Scientist: The target is a type II toxin-antitoxin system HicB family antitoxin from an Actinomycetes bacterium: MKEVFTAQALRDGKWWVVSIEGTGKTQGKTLREAKEMAVDMISLFHELDATDFEVELIPVLPIKLDKEVKAARAAIVDLELRQIRVAKKSRKAAQDLVQAAGLTGKDAAEVLGISAQRVSQLLRADG

The starting antibody Fv, numbered sequentially along each chain: VH: QVQLVESGGGLVQPGGSLRLSCAASGLTISKYPSNWVRQAPGKGLEWVSVIAYKDRTSYADSVKGRFTISRHNSKNTLYLEMNSLRPEDTAVYYCARYDSKYAPGFDVWGQGTTVTVSS VL: DIQLTQSPSSLSASVGDRVTITCQASQDIHIDVNWYQQKPGKAPKLLIYDTSKLHTGVPSRFSASGSGTDFTFTISSLQPEDIATYYCQHQNLSNPLLWTFGGGTKVEIK

In silico complex, binder last:
């Protein structure tokens, strides 16, 4: 079981300044370099090999920018969930049109307002 | 109960050599970054050198190439080998532990040992 | 690397006075600063770590704060036993095994 250290990275000019609670501060020019510096400091000060722990590096952003990034991430997740829901609804409708109502795939596509190729994909994946 | 005791200081001529020792009790030398810090007469503190995990070392620019820090873990002792000594190396030399785990800082110091470099 | 400049280099104050010492960093890179007390003839003693946290057993009349380039150490009510030289110190951000002390501030009683 690996110990996890949480570190905050604050942008300061060209540097990411990394704060590791109870251990200290270091810096790097990129988030990758900053994480490498944090790993090195923890290894030296806690007497751990780099393979024995994990570092969770958390970038600290200005409040307005942080809100924008979180909103964008939430919108991406919402789009993914909506795409799943639409696919489920479309599959159910295509199945009902073809299997229960006896429509051809071409007529089901016309009713649903999607391509015949898409109807074929929806019917193929499930039994 | 935690203690560091330096020894080995003395008078040497410029260009000479000296080895300082720091015996630890109540703490394990190998579990902390272990340091030498010096103070010239009437002057401020100057960090000199450290030895840390896996014998990783670092030196102040003023002593690089002339001083070597080491430790003997089973003897629980820190060493500073000083070569090519100069008058400006005259100082009280402290051994100090850096508490890297709870309250980051030099939290345990010895009483110091005096090195005088003069002709 | 970051240089630490302490001000003043020395001061005299009366018992009970509020004493303020400043440590200025050469760059604003969000460092933490420690504070040490060194009484005459003695080894230094850690008082403050991580800019503002009191080390175990340190009286509450000692405090410190800071941000950016300016770090302040305060004795709220100077006592006779506080006669000492005070040092700030930081750890290098690009090399975790390099430390730098400020030049020191000598505090005396009038």
């Amino acid at each position: 079981m690996k110990e996890v250290f949480t570190a905050q990275a604050l942008r300061d000019g060209k540097w990411w300044v990394v704060s590791i609670e109870g251990t200290g501060k270091t810096q790097g020019k990129t988030l990758r370099e900053a994480k490498e510096m944090a790993v090195d400091m923890i290894s030296l000060f806690h007497e751990l090999d780099a393979t024995d722990f994990e570092v969770e590096l958390i970038p600290v952003l200005p409040i307005k920018l942080d809100k924008e990034v979180k909103a964008a991430r939430a919108a991406i997740v919402d789009l993914e969930l909506r795409q799943i829901r639409v696919a489920k609804k479309s599959r159910k409708a295509a199945q009902d049109l073809v299997q229960a109502a006896g429509l051809t795939g071409k007529d089901a596509a016309e009713v649903l307002g999607i391509s015949a190729q898409r109807v074929s994909q929806l019917l193929r994946a499930d039994g | 109960q935690v203690q560091l005791v330096e020894s080995g200081g003395g008078l040497v001529q410029p260009g000479g050599s000296l080895r300082l020792s720091c015996a630890a009790s109540g703490l394990t030398i190998s579990k902390y970054p272990s340091n030498w810090v010096r103070q010239a007469p009437g002057k401020g503190l100057e960090w000199v050198s450290v030895i840390a995990y896996k014998d990783r070392t670092s030196y102040a620019d003023s002593v690089k190439g002339r001083f070597t820090i080491s430790r003997h873990n089973s003897k629980n002792t820190l060493y500073l080998e000083m070569n090519s000594l100069r008058p400006e190396d005259t100082a009280v030399y402290y051994c100090a532990r850096y508490d890297s785990k709870y309250a980051p800082g030099f939290d345990v110091w010895g009483q110091g040992t005096t090195v005088t470099v003069s002709s | 690397d970051i240089q630490l400049t302490q001000s003043p280099s020395s001061l005299s104050a009366s018992v009970g006075d509020r004493v303020t010492i400043t440590c200025q960093a050469s760059q604003d890179i969000h460092i933490d600063v420690n504070w040490y007390q060194q009484k005459p003839g003695k080894a230094p003693k850690l008082l403050i770590y991580d800019t503002s946290k009191l080390h175990t057993g340190v009286p509450s009349r000692f405090s410190a704060s800071g941000s950016g380039t300016d770090f302040t150490f305060t004795i709220s009510s100077l006592q006779p036993e506080d006669i000492a030289t005070y040092y700030c110190q930081h750890q290098n951000l690009s090399n975790p095994l390099l430390w730098t002390f400020g030049g020191g501030t000598k505090v005396e009683i009038k």

Colleague: All structures and binding outcomes here are computed by a model, not measured.

Scientist: The first round changes R to W at VH position 56 and S to T at VL position 94. R56 forms a salt bridge with target D40 and rests against L44, while S94 hydrogen-bonds to Q27. What happens?

Colleague: Binding is predicted to be far less likely, so the start remains the reference. The model cannot place this variant reliably. Tryptophan cannot make the salt bridge, a plausible cost.

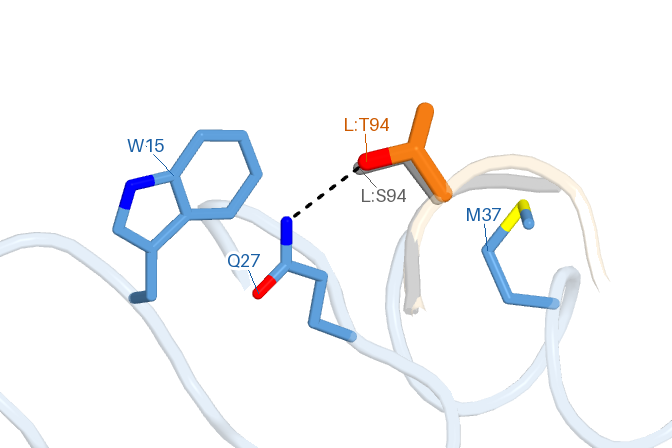
VL S to T at position 94 near target W15, Q27 and M37, with old side chains gray, new ones orange and target residues blue. Dashes in these pictures mark polar contacts in a single prediction; some don't hold up in repeat predictions, and the text doesn't count them.

Scientist: How about A to V at VH position 103, which has no stable contact, and I to R at VL position 29, against target D12?

Colleague: The pair is expected to enhance affinity and becomes the reference. R29 gains a salt bridge with D12, packing against W15 and a hydrogen bond to Q27. V103 still makes no stable contact, so arginine's charge and reach are the likelier explanation.

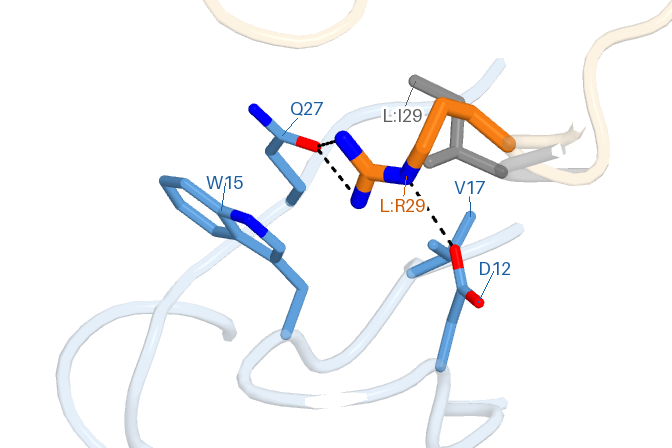
VL I to R at position 29, with target D12, W15, V17 and Q27.

Scientist: Next come VH S to R at position 30 and Y to S at 102, which graze target E47 and G22, respectively. VL adds H to F at 30, against target L10 and D12, and L to I at 93, along the K25 to Q27 strand.

Colleague: They are predicted to be about neutral, and the reference stands. VH R30 pairs with E47, S102 bonds to G22's backbone, and both VL newcomers reach V17. But I93 loses the backbone bond to Q27, and packing on target W15 and F45 thins. Gains and losses may cancel.

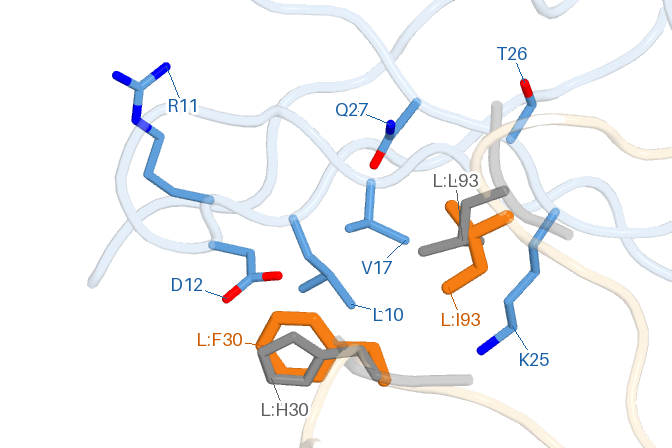
VL L to I at position 93 and H to F at 30, with target L10, D12, V17 and K25 to Q27.

Scientist: And in VL, D to T at position 32 and S to M at 94? D32 salt-bridges target K25, and S94 bonds to Q27.

Colleague: That is less likely to bind, by the model, and is dropped. Both new residues merely rest against those partners, probably a poor exchange for polar bonds.

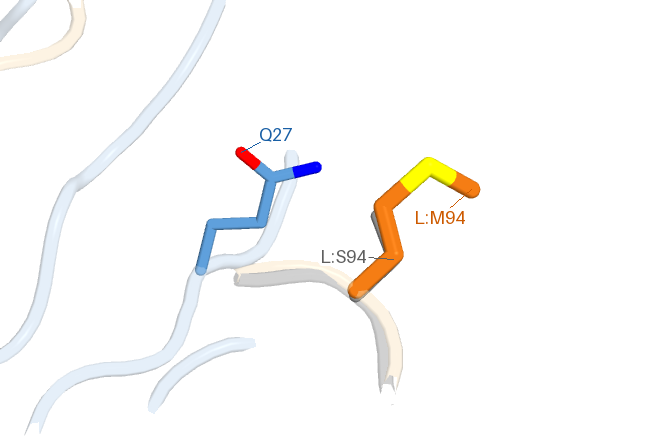
VL S to M at position 94, with target Q27.

Scientist: What of N to H at position 92 and L to V at 98, in VL's CDR3? N92 grazes target K25, and L98 has no lasting contact.

Colleague: The pair is predicted to be beneficial and is carried forward. Neither gains a contact. VL L93 reaches target V17, while some F45 packing and the S94 bond to Q27 disappear. The contacts don't explain the gain.

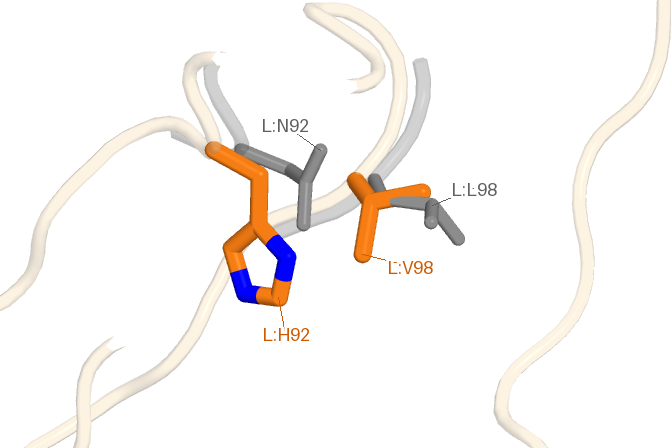
VL N to H at position 92 and L to V at 98, with no target residue close enough to draw.

Scientist: Now VH takes S to M at position 34 and F to M at 106, neither in steady contact, plus Y to L at 98, which brushes target F45. VL takes H to L at 30, against target L10 and D12.

Colleague: This is more likely to bind, by the model, and becomes the reference. VH L98 packs against F45. VL L30 adds V17 and a backbone bond to D12, while the methionines make no steady contact. Leucine may fit both nonpolar patches better, though no substitution is isolated.

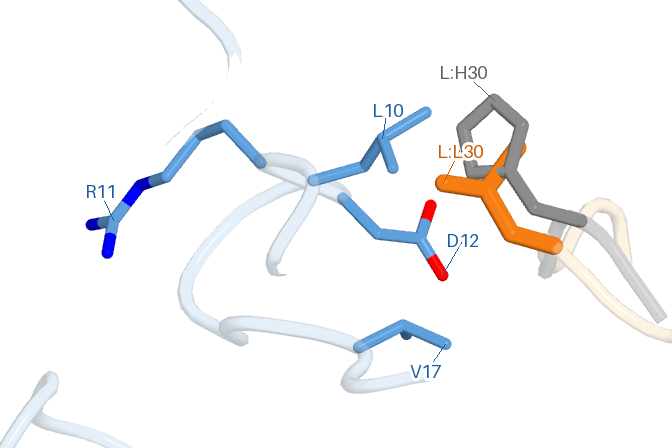
VL H to L at position 30, with target L10, R11, D12 and V17.

Scientist: What about VL D to Q at position 32 and H to W at 92? D32 pairs with target K25, which H92 only skims.

Colleague: Predicted affinity falls sharply, so both are discarded. No dependable binding arrangement emerges. Glutamine lacks the charge, and tryptophan may crowd the loop.

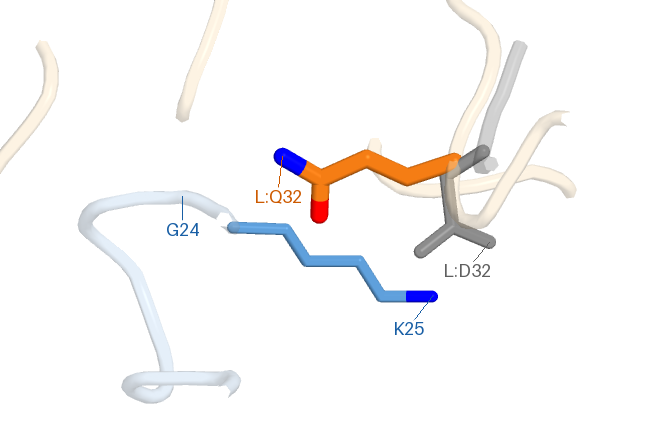
VL D to Q at position 32, overlaid on the earlier pose, with target G24 and K25.

Scientist: Then there is P to Y at VH position 104, against target G22, and L to V at VL position 97, against L44 and F45.

Colleague: They are predicted to be strongly deleterious and are not kept. The placement is uncertain, but tyrosine may be too bulky there and valine too short to reach the helix.

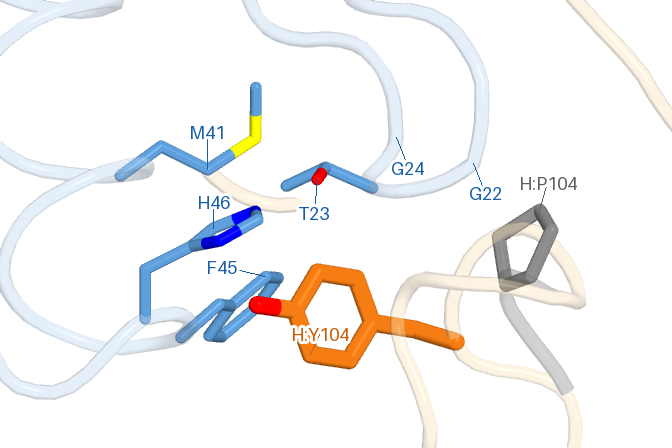
VH P to Y at position 104, overlaid on the earlier pose, with target G22 to G24, M41, F45 and H46.

Scientist: And VL P to G at position 96 with L to A at 97? Together they cover target T26, M41, L44 and F45.

Colleague: A large loss of affinity is expected, leaving the reference unchanged. The model finds no convincing complex. Smaller residues probably uncover this hydrophobic patch, and glycine may loosen the loop.

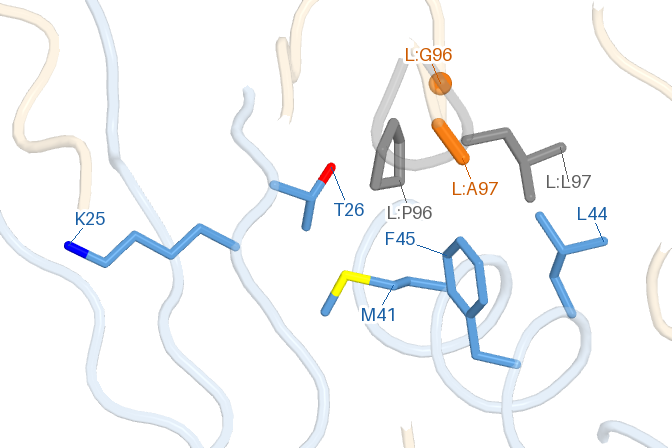
VL P to G at position 96 and L to A at 97, with target K25, T26, M41, L44 and F45.

Scientist: How do L to F at VH position 98 and L to H at VL position 30 fare? The former touches target F45, the latter L10, D12 and V17.

Colleague: They are expected to reduce affinity, so the leucines stay. F98 still meets F45, but H30 loses V17 and the backbone bond to D12. That fits a preference for leucine at VL 30, without proving it.

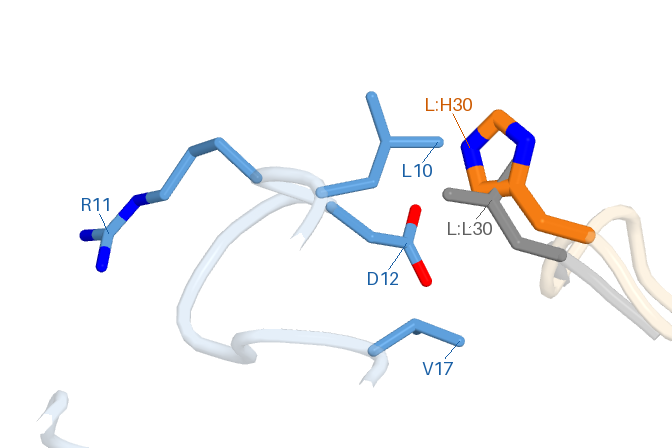
VL L to H at position 30, with target L10, R11, D12 and V17.

Scientist: Take Y to W at VH position 53 and R to L at VL position 29. Y53 lies on target L44, E47 and L48 and bonds to D49. R29 engages D12, W15 and Q27.

Colleague: The model makes binding much less likely, and the reference holds. With no trustworthy structure, I can only infer that the missing hydroxyl and positive charge matter to those aspartates.

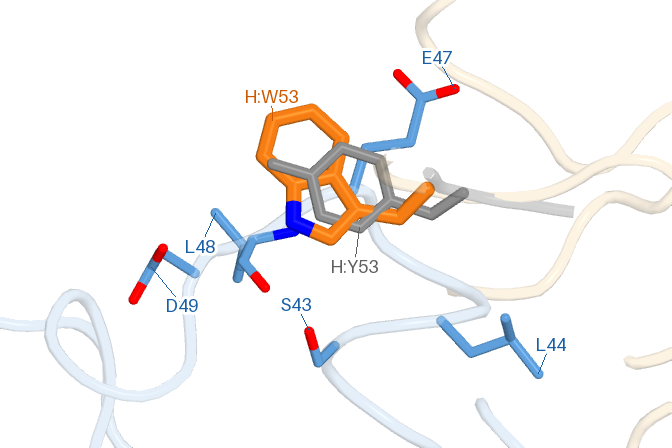
VH Y to W at position 53, with target S43, L44 and E47 to D49.

Scientist: What about K to G at VH position 31, just brushing target E47, and L to I at VL position 93, against V17 and the K25 to Q27 strand?

Colleague: The pair is predicted to be deleterious and is set aside. G31 still brushes E47. I93 keeps its packing but again loses the Q27 backbone bond, and VL L30 loses some contacts. Branching near the backbone may disturb the strand pairing.

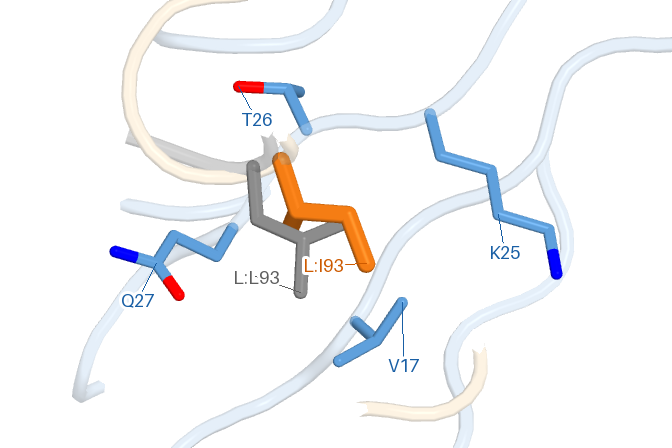
VL L to I at position 93, with target V17 and K25 to Q27.

Scientist: Next is R to G at VH position 56, the partner of target D40 and L44, with D to R at VL position 28, which grazes D12.

Colleague: Expected affinity drops steeply, and neither is kept. G56 loses the salt bridge and hardly reaches L44, while R28 gains nothing. Both replacements of R56 remove its charge, suggesting that it matters.

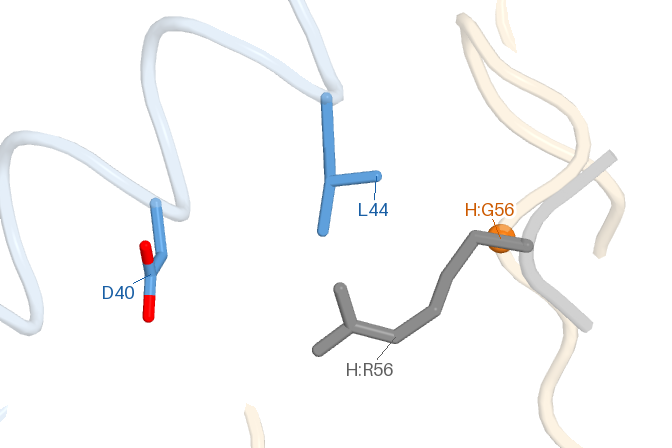
VH R to G at position 56, with target D40 and L44.

Scientist: And R to P at position 29 with D to P at 32, in VL's CDR1? These salt-bridge target D12 and K25.

Colleague: That is far less likely to bind, by the model, so the reference stays. P29 scarcely meets D12, and P32 only rests on K25. Losing both bridges probably hurts, and prolines may distort the loop.

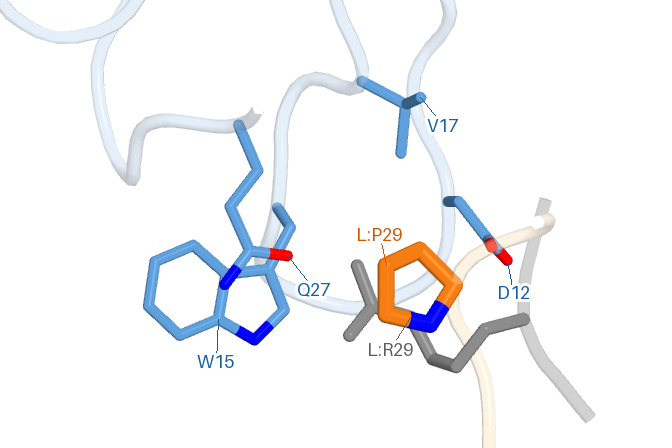
VL R to P at position 29, with target D12, W15, V17 and Q27.

Scientist: What of V to A at VH position 103, which skims target G22, and L to Y at VL position 93, on the K25 to Q27 strand?

Colleague: They are predicted to be highly deleterious and are dropped. The complex is too uncertain to read. Earlier designs tolerate A103, so I suspect tyrosine's bulk.

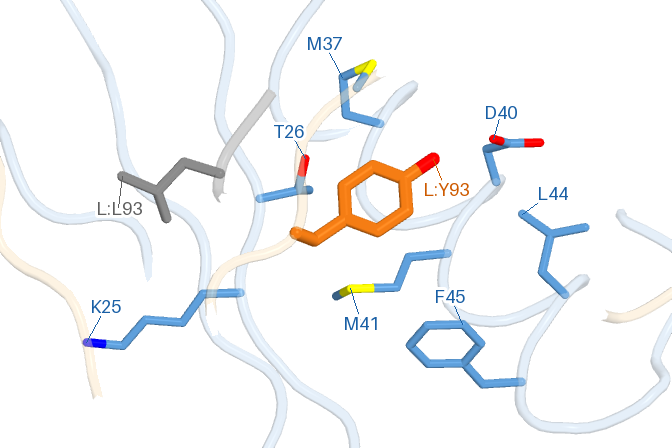
VL L to Y at position 93, overlaid on the earlier pose, with target K25, T26, M41, L44 and F45.

Scientist: How about Y to H at VH position 53, which spans target L44 and E47 to D49, and D to A at VL position 32, opposite K25?

Colleague: They are expected to reduce affinity greatly and are not adopted. H53 keeps only E47, and A32 has no stable contact. Lost packing and lost polar bonds probably both contribute.

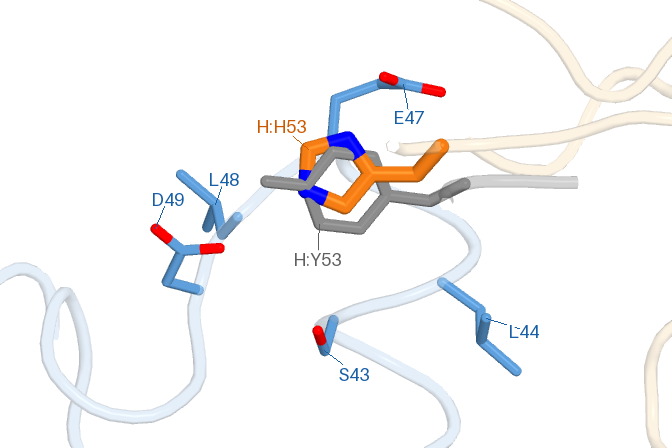
VH Y to H at position 53, with target S43, L44 and E47 to D49.

Scientist: Which design is best overall?

Colleague: The reference from round six, with a confidently modelled interface and far better predicted binding than the start: VH: QVQLVESGGGLVQPGGSLRLSCAASGLTISKYPMNWVRQAPGKGLEWVSVIAYKDRTSYADSVKGRFTISRHNSKNTLYLEMNSLRPEDTAVYYCARLDSKYVPGMDVWGQGTTVTVSS VL: DIQLTQSPSSLSASVGDRVTITCQASQDRLIDVNWYQQKPGKAPKLLIYDTSKLHTGVPSRFSASGSGTDFTFTISSLQPEDIATYYCQHQHLSNPLVWTFGGGTKVEIK

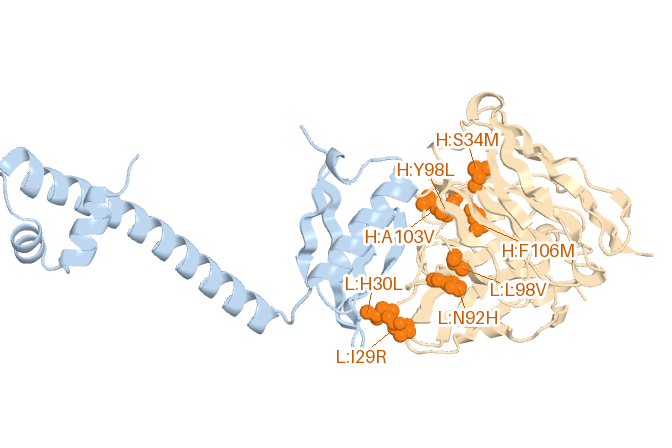
The final complex, with the target pale blue, the binder pale orange and changed side chains as orange spheres.

Scientist: What does this target want from a binder?

Colleague: The predictions favor nonpolar cover for target M41, L44 and F45, supplied by VL P96 and L97 and VH P33 and L98. On the target's strands, they favor leucines at VL 30 and 93, which pack and make backbone bonds. They also favor complementary polar partners: VL R29 for D12, VL D32 for K25, VH R56 for D40, and VH Y53, with its ring and hydroxyl, for L44 and D49.

They disfavor removing those charges, shrinking VL 96 and 97, or putting large rings at VL 93 or VH 104. Because substitutions always come in groups here, each single-position preference remains an inference.